Side-chain swaps in a minibinder against a TY-Chap central domain

The site posed a problem of mixed chemistry: nonpolar side chains lay among acidic and basic ones across the target's strands and loops, so a binder had to cover the former while accommodating the latter. The target was a TY-Chap central domain-containing protein from unclassified Ignavibacteriota, and the starting design was a 63-residue helical minibinder. All structures and binding effects were computed, not measured.

Target sequence: MNNKLIDTNERLKAFFEANFKEDTYFDEESFIINKGSTQVLVKAENITDDHVVIDLISHVVKNANVDDKLKNFLLRANSELKFGAFGLLFDDTITFQHSILANDFSEVDLKSSINAVASVADYYDDIIVEKAGGKRALDDLNDDA

Starting binder sequence: SETVRRVVEIGQALAELYLAAKAAGDEETAEFVRRKIERLLTLYAIDIRGNPKVKEIRRILRQ

Folding the sequences together gives this model.
């Protein structure tokens, strides 16, 4: 693990302590933030020896019927959005993801990006469930508890 | 949950491959497998947080 990743993780820890303390769960170098009806995962990792990336990942819907119509809807939504993208995991969990180059990241930009990811996930989760079934990711998580 | 069970099963199988590559001295394959495991665990971190089997997988990768 290089010094840039270590430094970024220390900066992230301080950032979340200062900005999201009561809403943040820390586990295995990941920060999971509760934002309304959504959660946002934040994690730093190397993409090269010299570059650190901060991944922002929200689960949007689980167990939807992921057919061609829904795929087209999500791809067209990606073209309309200013940042980030919808994606699919191997179990067809629908995500919304964005990454920030982090070698010298702006805390204002990080805070705004976290809020924007949460807002997109929250806006689309009910739309996707109505179109394709499944459950909002937070509802699925609560059912497992 | 079913998601957690599947992620743990996949992660454990990949960890076995990681250990086999390390034992064979195949560091390129070990690093490839390690990155796949870490990506899987990151993508599902919300579902798997606090899971002791996942903590064991991560411990193996730090070897």

Binder helix 1 rested against target F90, while helix 2 ran across target K43, L41 and L89. Each variant was built on, and compared with, the best design so far. Residues belong to the binder unless marked as the target's.

Variant 1. R49K altered a loop arginine that lay against target Y25 and I32. Our calculations indicated that the swap was neutral toward complex formation, and it was not kept. Lysine touched the same two residues, suggesting that the guanidinium group offered nothing special.

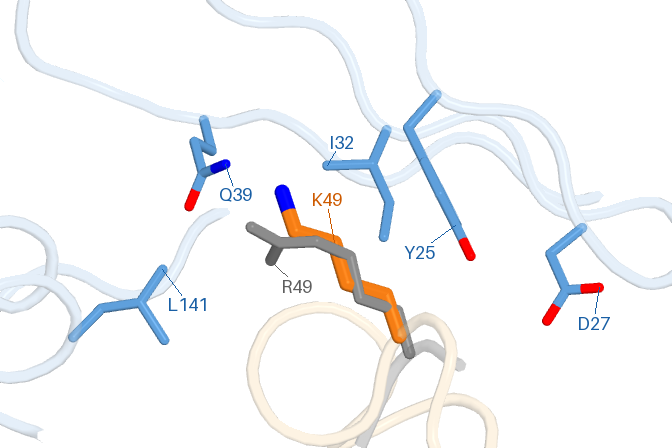
R49K beside target Y25, D27 and I32, with the old side chain gray, the new one orange and target residues blue. Only one of the repeated predictions is pictured each time, with dashes for its possible hydrogen bonds; the discussion ignores those that don't recur across predictions.

Variant 2. I46W replaced a helix 2 isoleucine that contacted target I32, Q39 and L41. It was predicted to be an improvement and was carried forward. Tryptophan gave up target I32 but kept L41, hydrogen-bonded to Q39 and reached I57, H59 and L141. The broad indole probably buried more of this largely nonpolar patch while supplying a polar partner at its edge.

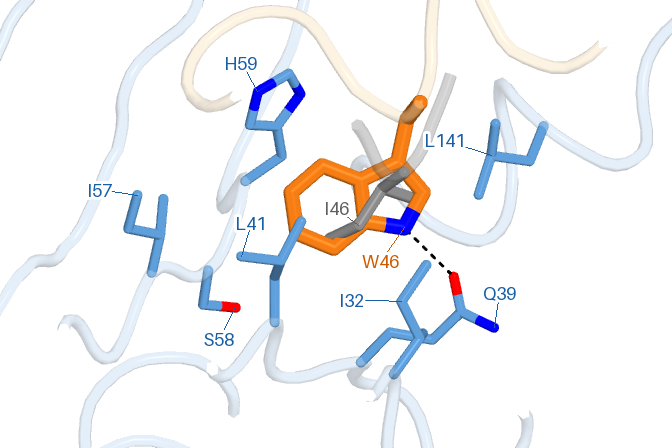
I46W among target I32, Q39, L41, I57, H59 and L141.

Variant 3. E28A and Y44F were made together in helix 2. E28 had no persistent target contact; Y44 lay against target L89 and F90 and hydrogen-bonded to the latter's backbone. Predicted binding improved, and both swaps were retained. A28 also stayed clear of the target, while F44 kept the nonpolar contacts without the hydrogen bond. The hydroxyl thus seemed dispensable, although neither swap could be credited alone.

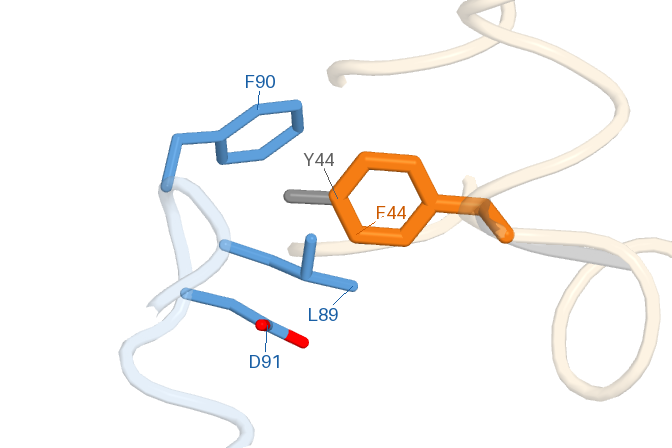
Y44F beside target L89, F90 and D91.

Variant 4. T3Q and D47Q changed a helix 1 threonine that touched and hydrogen-bonded to target D91, and a helix 2 aspartate that sat near that same acid while forming a salt bridge with target K62. The pair destabilized the modelled complex and was dropped. Q3 hydrogen-bonded to target D91 and T93, and Q47 to target H59, but the binder shifted, losing the salt bridge and the bond from W46 to target Q39. These losses may have outweighed the gains.

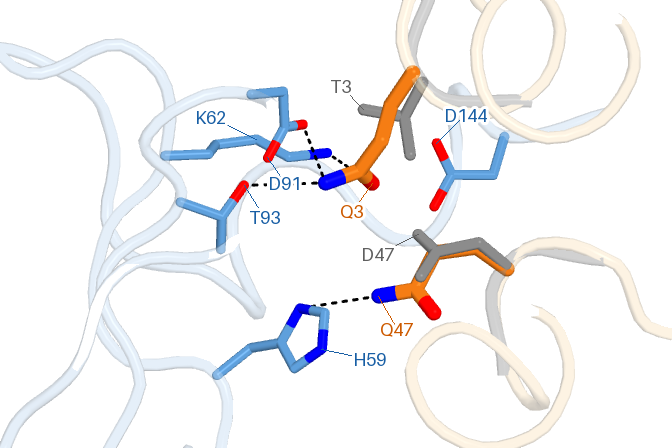
T3Q and D47Q near target H59, K62, D91 and T93, with the old binder laid onto the new pose.

Variant 5. R6F and R39Q replaced two arginines. R6, in helix 1, rested on target F90; R39, in helix 2, formed a salt bridge with target D55 and a hydrogen bond with target Q97. With both swaps introduced, predicted binding was severely impaired, and neither was kept. F6 still met target F90, whereas Q39 lost both partners and only grazed target E45. The contacts did not establish which swap was responsible.

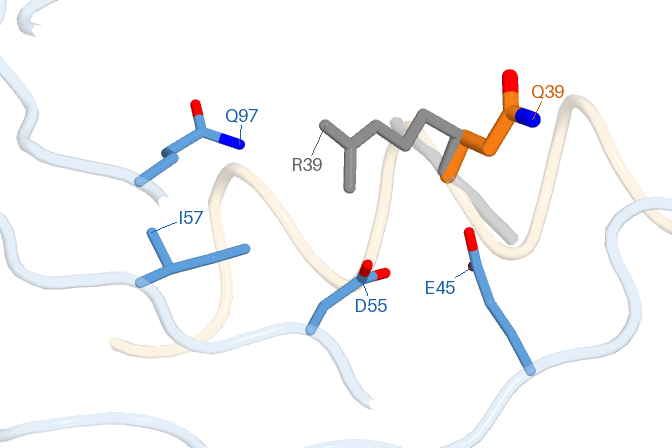
R39Q near target E45, D55 and Q97.

Variant 6. W46S and K55N replaced the tryptophan spanning target Q39, L41, I57, H59 and L141, and a helix 3 lysine that brushed target E28. This binder was predicted to be much weaker and was set aside. Serine kept the hydrogen bond to target Q39 but otherwise reached only target L141, and N55 made no lasting contact. Lost nonpolar coverage was the likely cause, though the swaps were not separated.

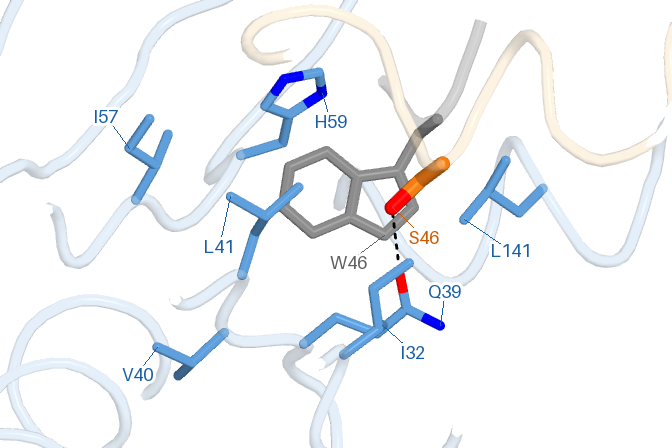
W46S among target Q39, L41, I57, H59 and L141.

Variant 7. E38I and R49N removed a helix 2 glutamate paired with target K43 and the loop arginine, which by now touched target Y25 and D27 and hydrogen-bonded to the former. Calculations indicated little net effect on complex formation, so the design stayed as it was. I38 leaned on target E45, and N49 scarcely reached target D27. Neither original interaction appeared essential.

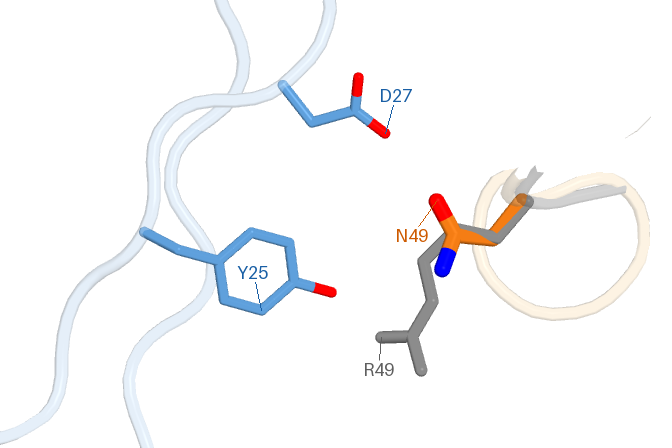
R49N beside target Y25 and D27.

Variant 8. F44W enlarged the ring lying against target L89 and F90. It was predicted to be a setback and was not adopted. Tryptophan retained both contacts and added target D91. Extra bulk beside a carboxylate may have been unfavorable, but the contacts gave no clear explanation.

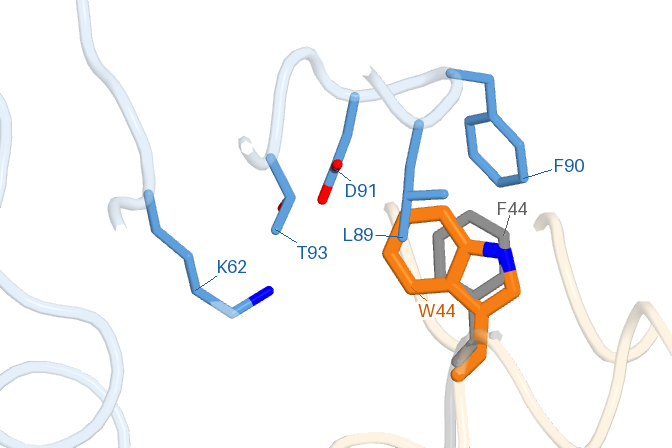
F44W beside target L89, F90 and D91.

Variant 9. W46V changed only the tryptophan that covered the patch around target L41 and I57. Predicted binding weakened sharply, and tryptophan was retained. Valine touched just target I32 and L141 and could not hydrogen-bond to target Q39. Being nonpolar was apparently insufficient; the side chain also needed reach.

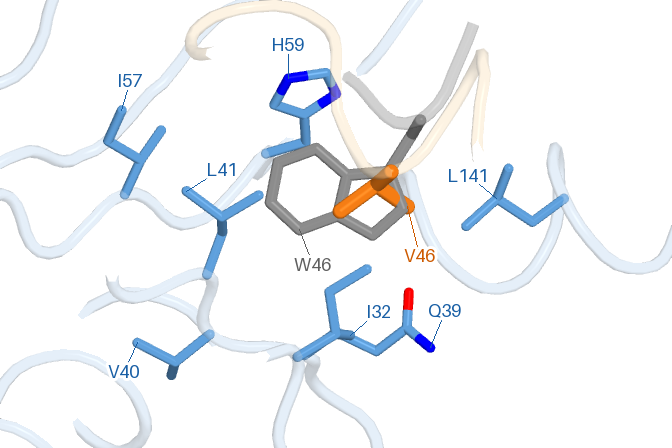
W46V among target I32, Q39, L41, I57, H59 and L141.

Variant 10. E38I and R39W replaced neighboring residues that formed salt bridges with target K43 and D55, respectively. The modelled complex was destabilized, and the pair was discarded. I38 hardly met target K43, while W39 lay against target D55 and I57. Since E38I had been tolerated in variant 7, an indole covering the acid was the likelier liability, though it was not tested alone.

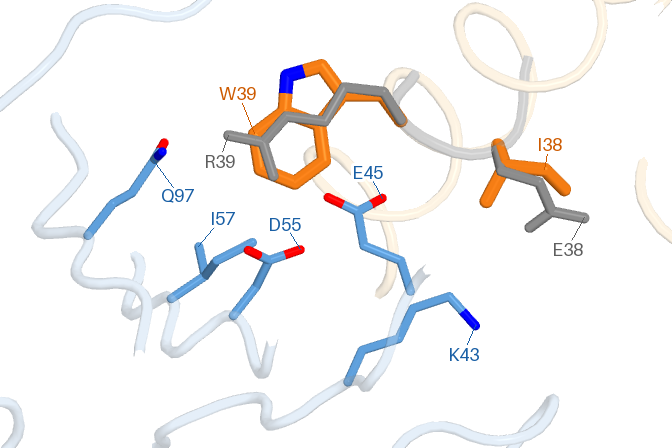
R39W and E38I near target K43, E45, D55, I57 and Q97.

Variant 11. R49M exchanged the loop arginine beside target Y25 and D27 for an uncharged chain. With this swap, predicted binding was essentially unchanged, and arginine stayed. Methionine touched both residues without the hydrogen bond to target Y25, again suggesting that this position contributed little.

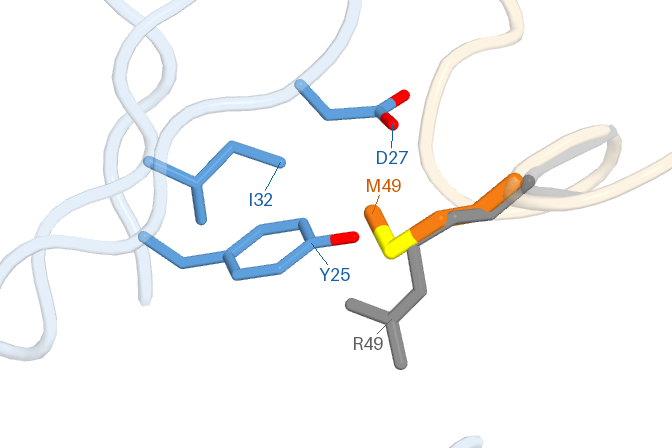
R49M beside target Y25, D27 and I32.

Variant 12. T42V and F44K altered a helix 2 threonine resting on target K43 and the phenylalanine against target L89 and F90. The resulting binder was predicted to be far weaker and was not pursued. V42 kept its contact. K44 still touched the nonpolar pair, and gained a salt bridge to target D91 and a hydrogen bond to target T93, but approached target K62. Like-charge repulsion and loss of the ring may have dominated, although T42V could have contributed.

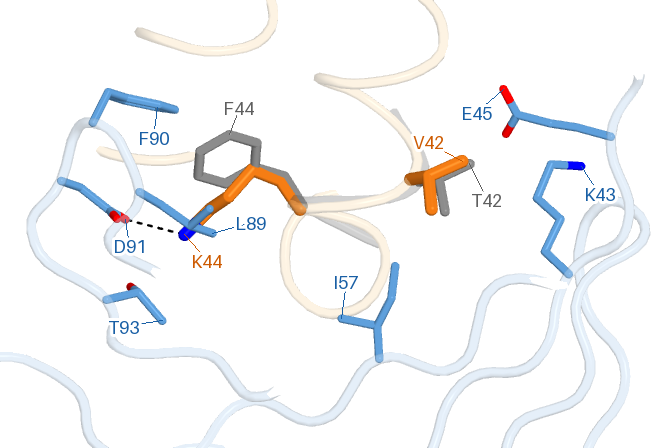
F44K and T42V near target K43, L89, F90, D91 and T93.

Variant 13. A45W replaced a helix 2 alanine that only skimmed target L41. Our calculations indicated that it favored complex formation, and it was carried forward. The indole spread over target Y25, D27, I32 and L41 and hydrogen-bonded to the aspartate, while binder T42 gained a hydrogen bond to target K43. The ring probably filled space that alanine had left empty.

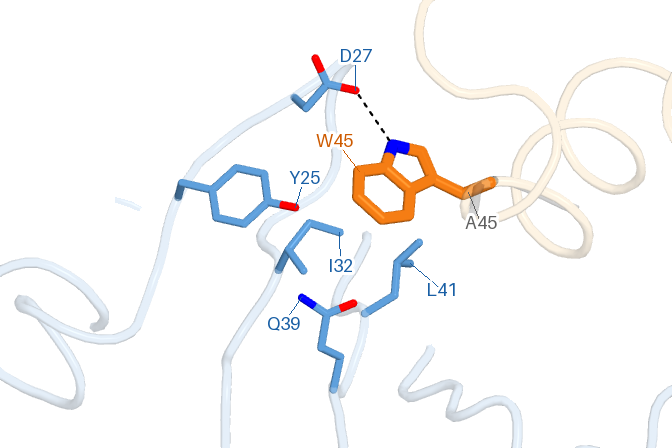
A45W among target Y25, D27, I32 and L41.

Variant 14. W45Y exchanged that indole, with its contacts from target Y25 to L41, for a phenol. It was predicted to be a wash, so tryptophan remained. Tyrosine kept target I32, L41 and the hydrogen bond to D27, trading target Y25 for E28. Either aromatic donor seemed able to serve.

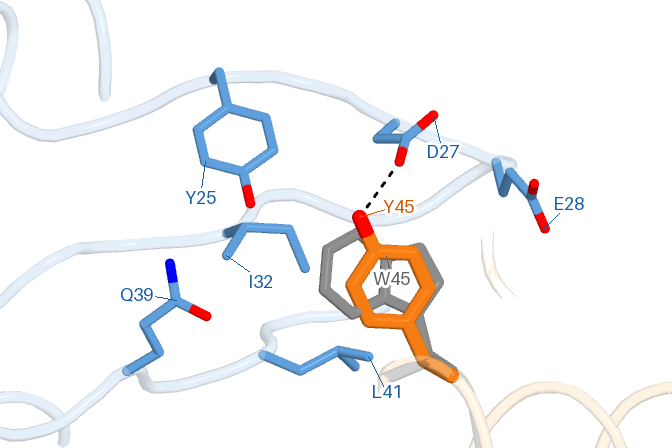
W45Y among target Y25, D27, E28, I32 and L41.

Variant 15. F44P substituted proline for the ring contacting target L89 and F90. Predicted binding fell steeply, and the swap was rejected. No reliable bound arrangement emerged, so new contacts could not be assigned. Proline lacks a backbone NH and may have distorted helix 2, besides removing the ring.

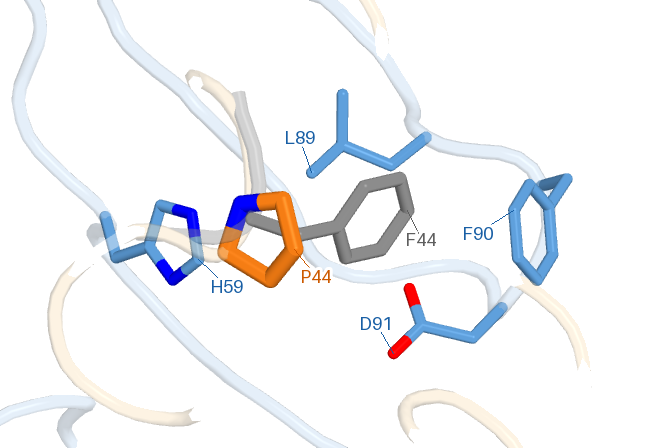
F44P near target H59, L89, F90 and D91, with the variant laid onto the earlier design's pose.

Variant 16. R39H changed only the arginine that engaged target D55 and Q97. It left the computed stability of the complex about the same and was not kept. Histidine hydrogen-bonded to target E45 instead. The salt bridge was therefore apparently replaceable, and its loss alone was unlikely to explain variants 5 and 10.

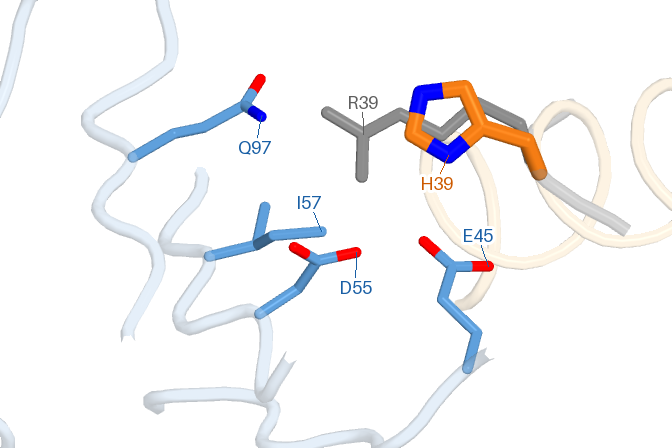
R39H near target E45, D55 and Q97.

Variant 17. R35K and D47T replaced a helix 2 arginine that touched target T48 and paired with target D49, and the aspartate paired with target K62. With both introduced, predicted binding was impaired, and they were dropped. K35 hydrogen-bonded to the backbone of target N46 and I47, T47 made only glancing contact with target H59 and K62, and W45 lost its bond to target D27. Losing two salt bridges plausibly mattered, but their shares were unresolved.

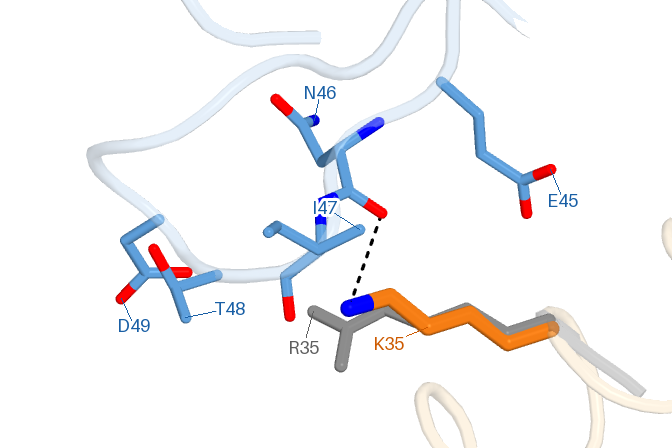
R35K near target N46, I47, T48 and D49.

The best design overall was variant 13, carrying E28A, Y44F, A45W and I46W. It was predicted to bind far better than the starting design, with a confidently modelled interface.

Final binder sequence: SETVRRVVEIGQALAELYLAAKAAGDEATAEFVRRKIERLLTLFWWDIRGNPKVKEIRRILRQ

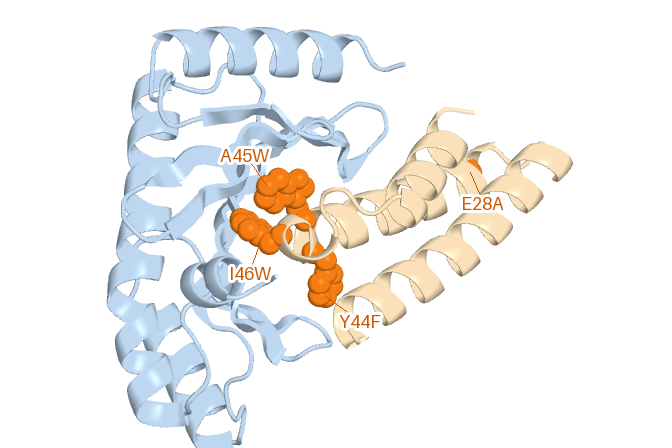
The final complex, with the target pale blue, the binder pale orange and the side chains that differ from the start as orange spheres.

For this target, the predictions favored three consecutive aromatic residues on binder helix 2. Position 44 was suited by phenylalanine against target L89 and F90, the latter also covered by helix 1. Position 45 called for tryptophan or tyrosine, covering target I32 and L41 and donating a hydrogen bond to target D27. Position 46 called for tryptophan, reaching from target Q39 to I57, H59 and L141.

Around this core, the predictions favored keeping D47 opposite target K62 and, more tentatively, R35 opposite target D49, although both were changed only in paired swaps. Position 39 accepted arginine or histidine, and position 49 was permissive. They argued against small residues at 46 and tryptophan or proline at 44 and, on paired evidence only, against lysine at 44 and glutamine or tryptophan at 39.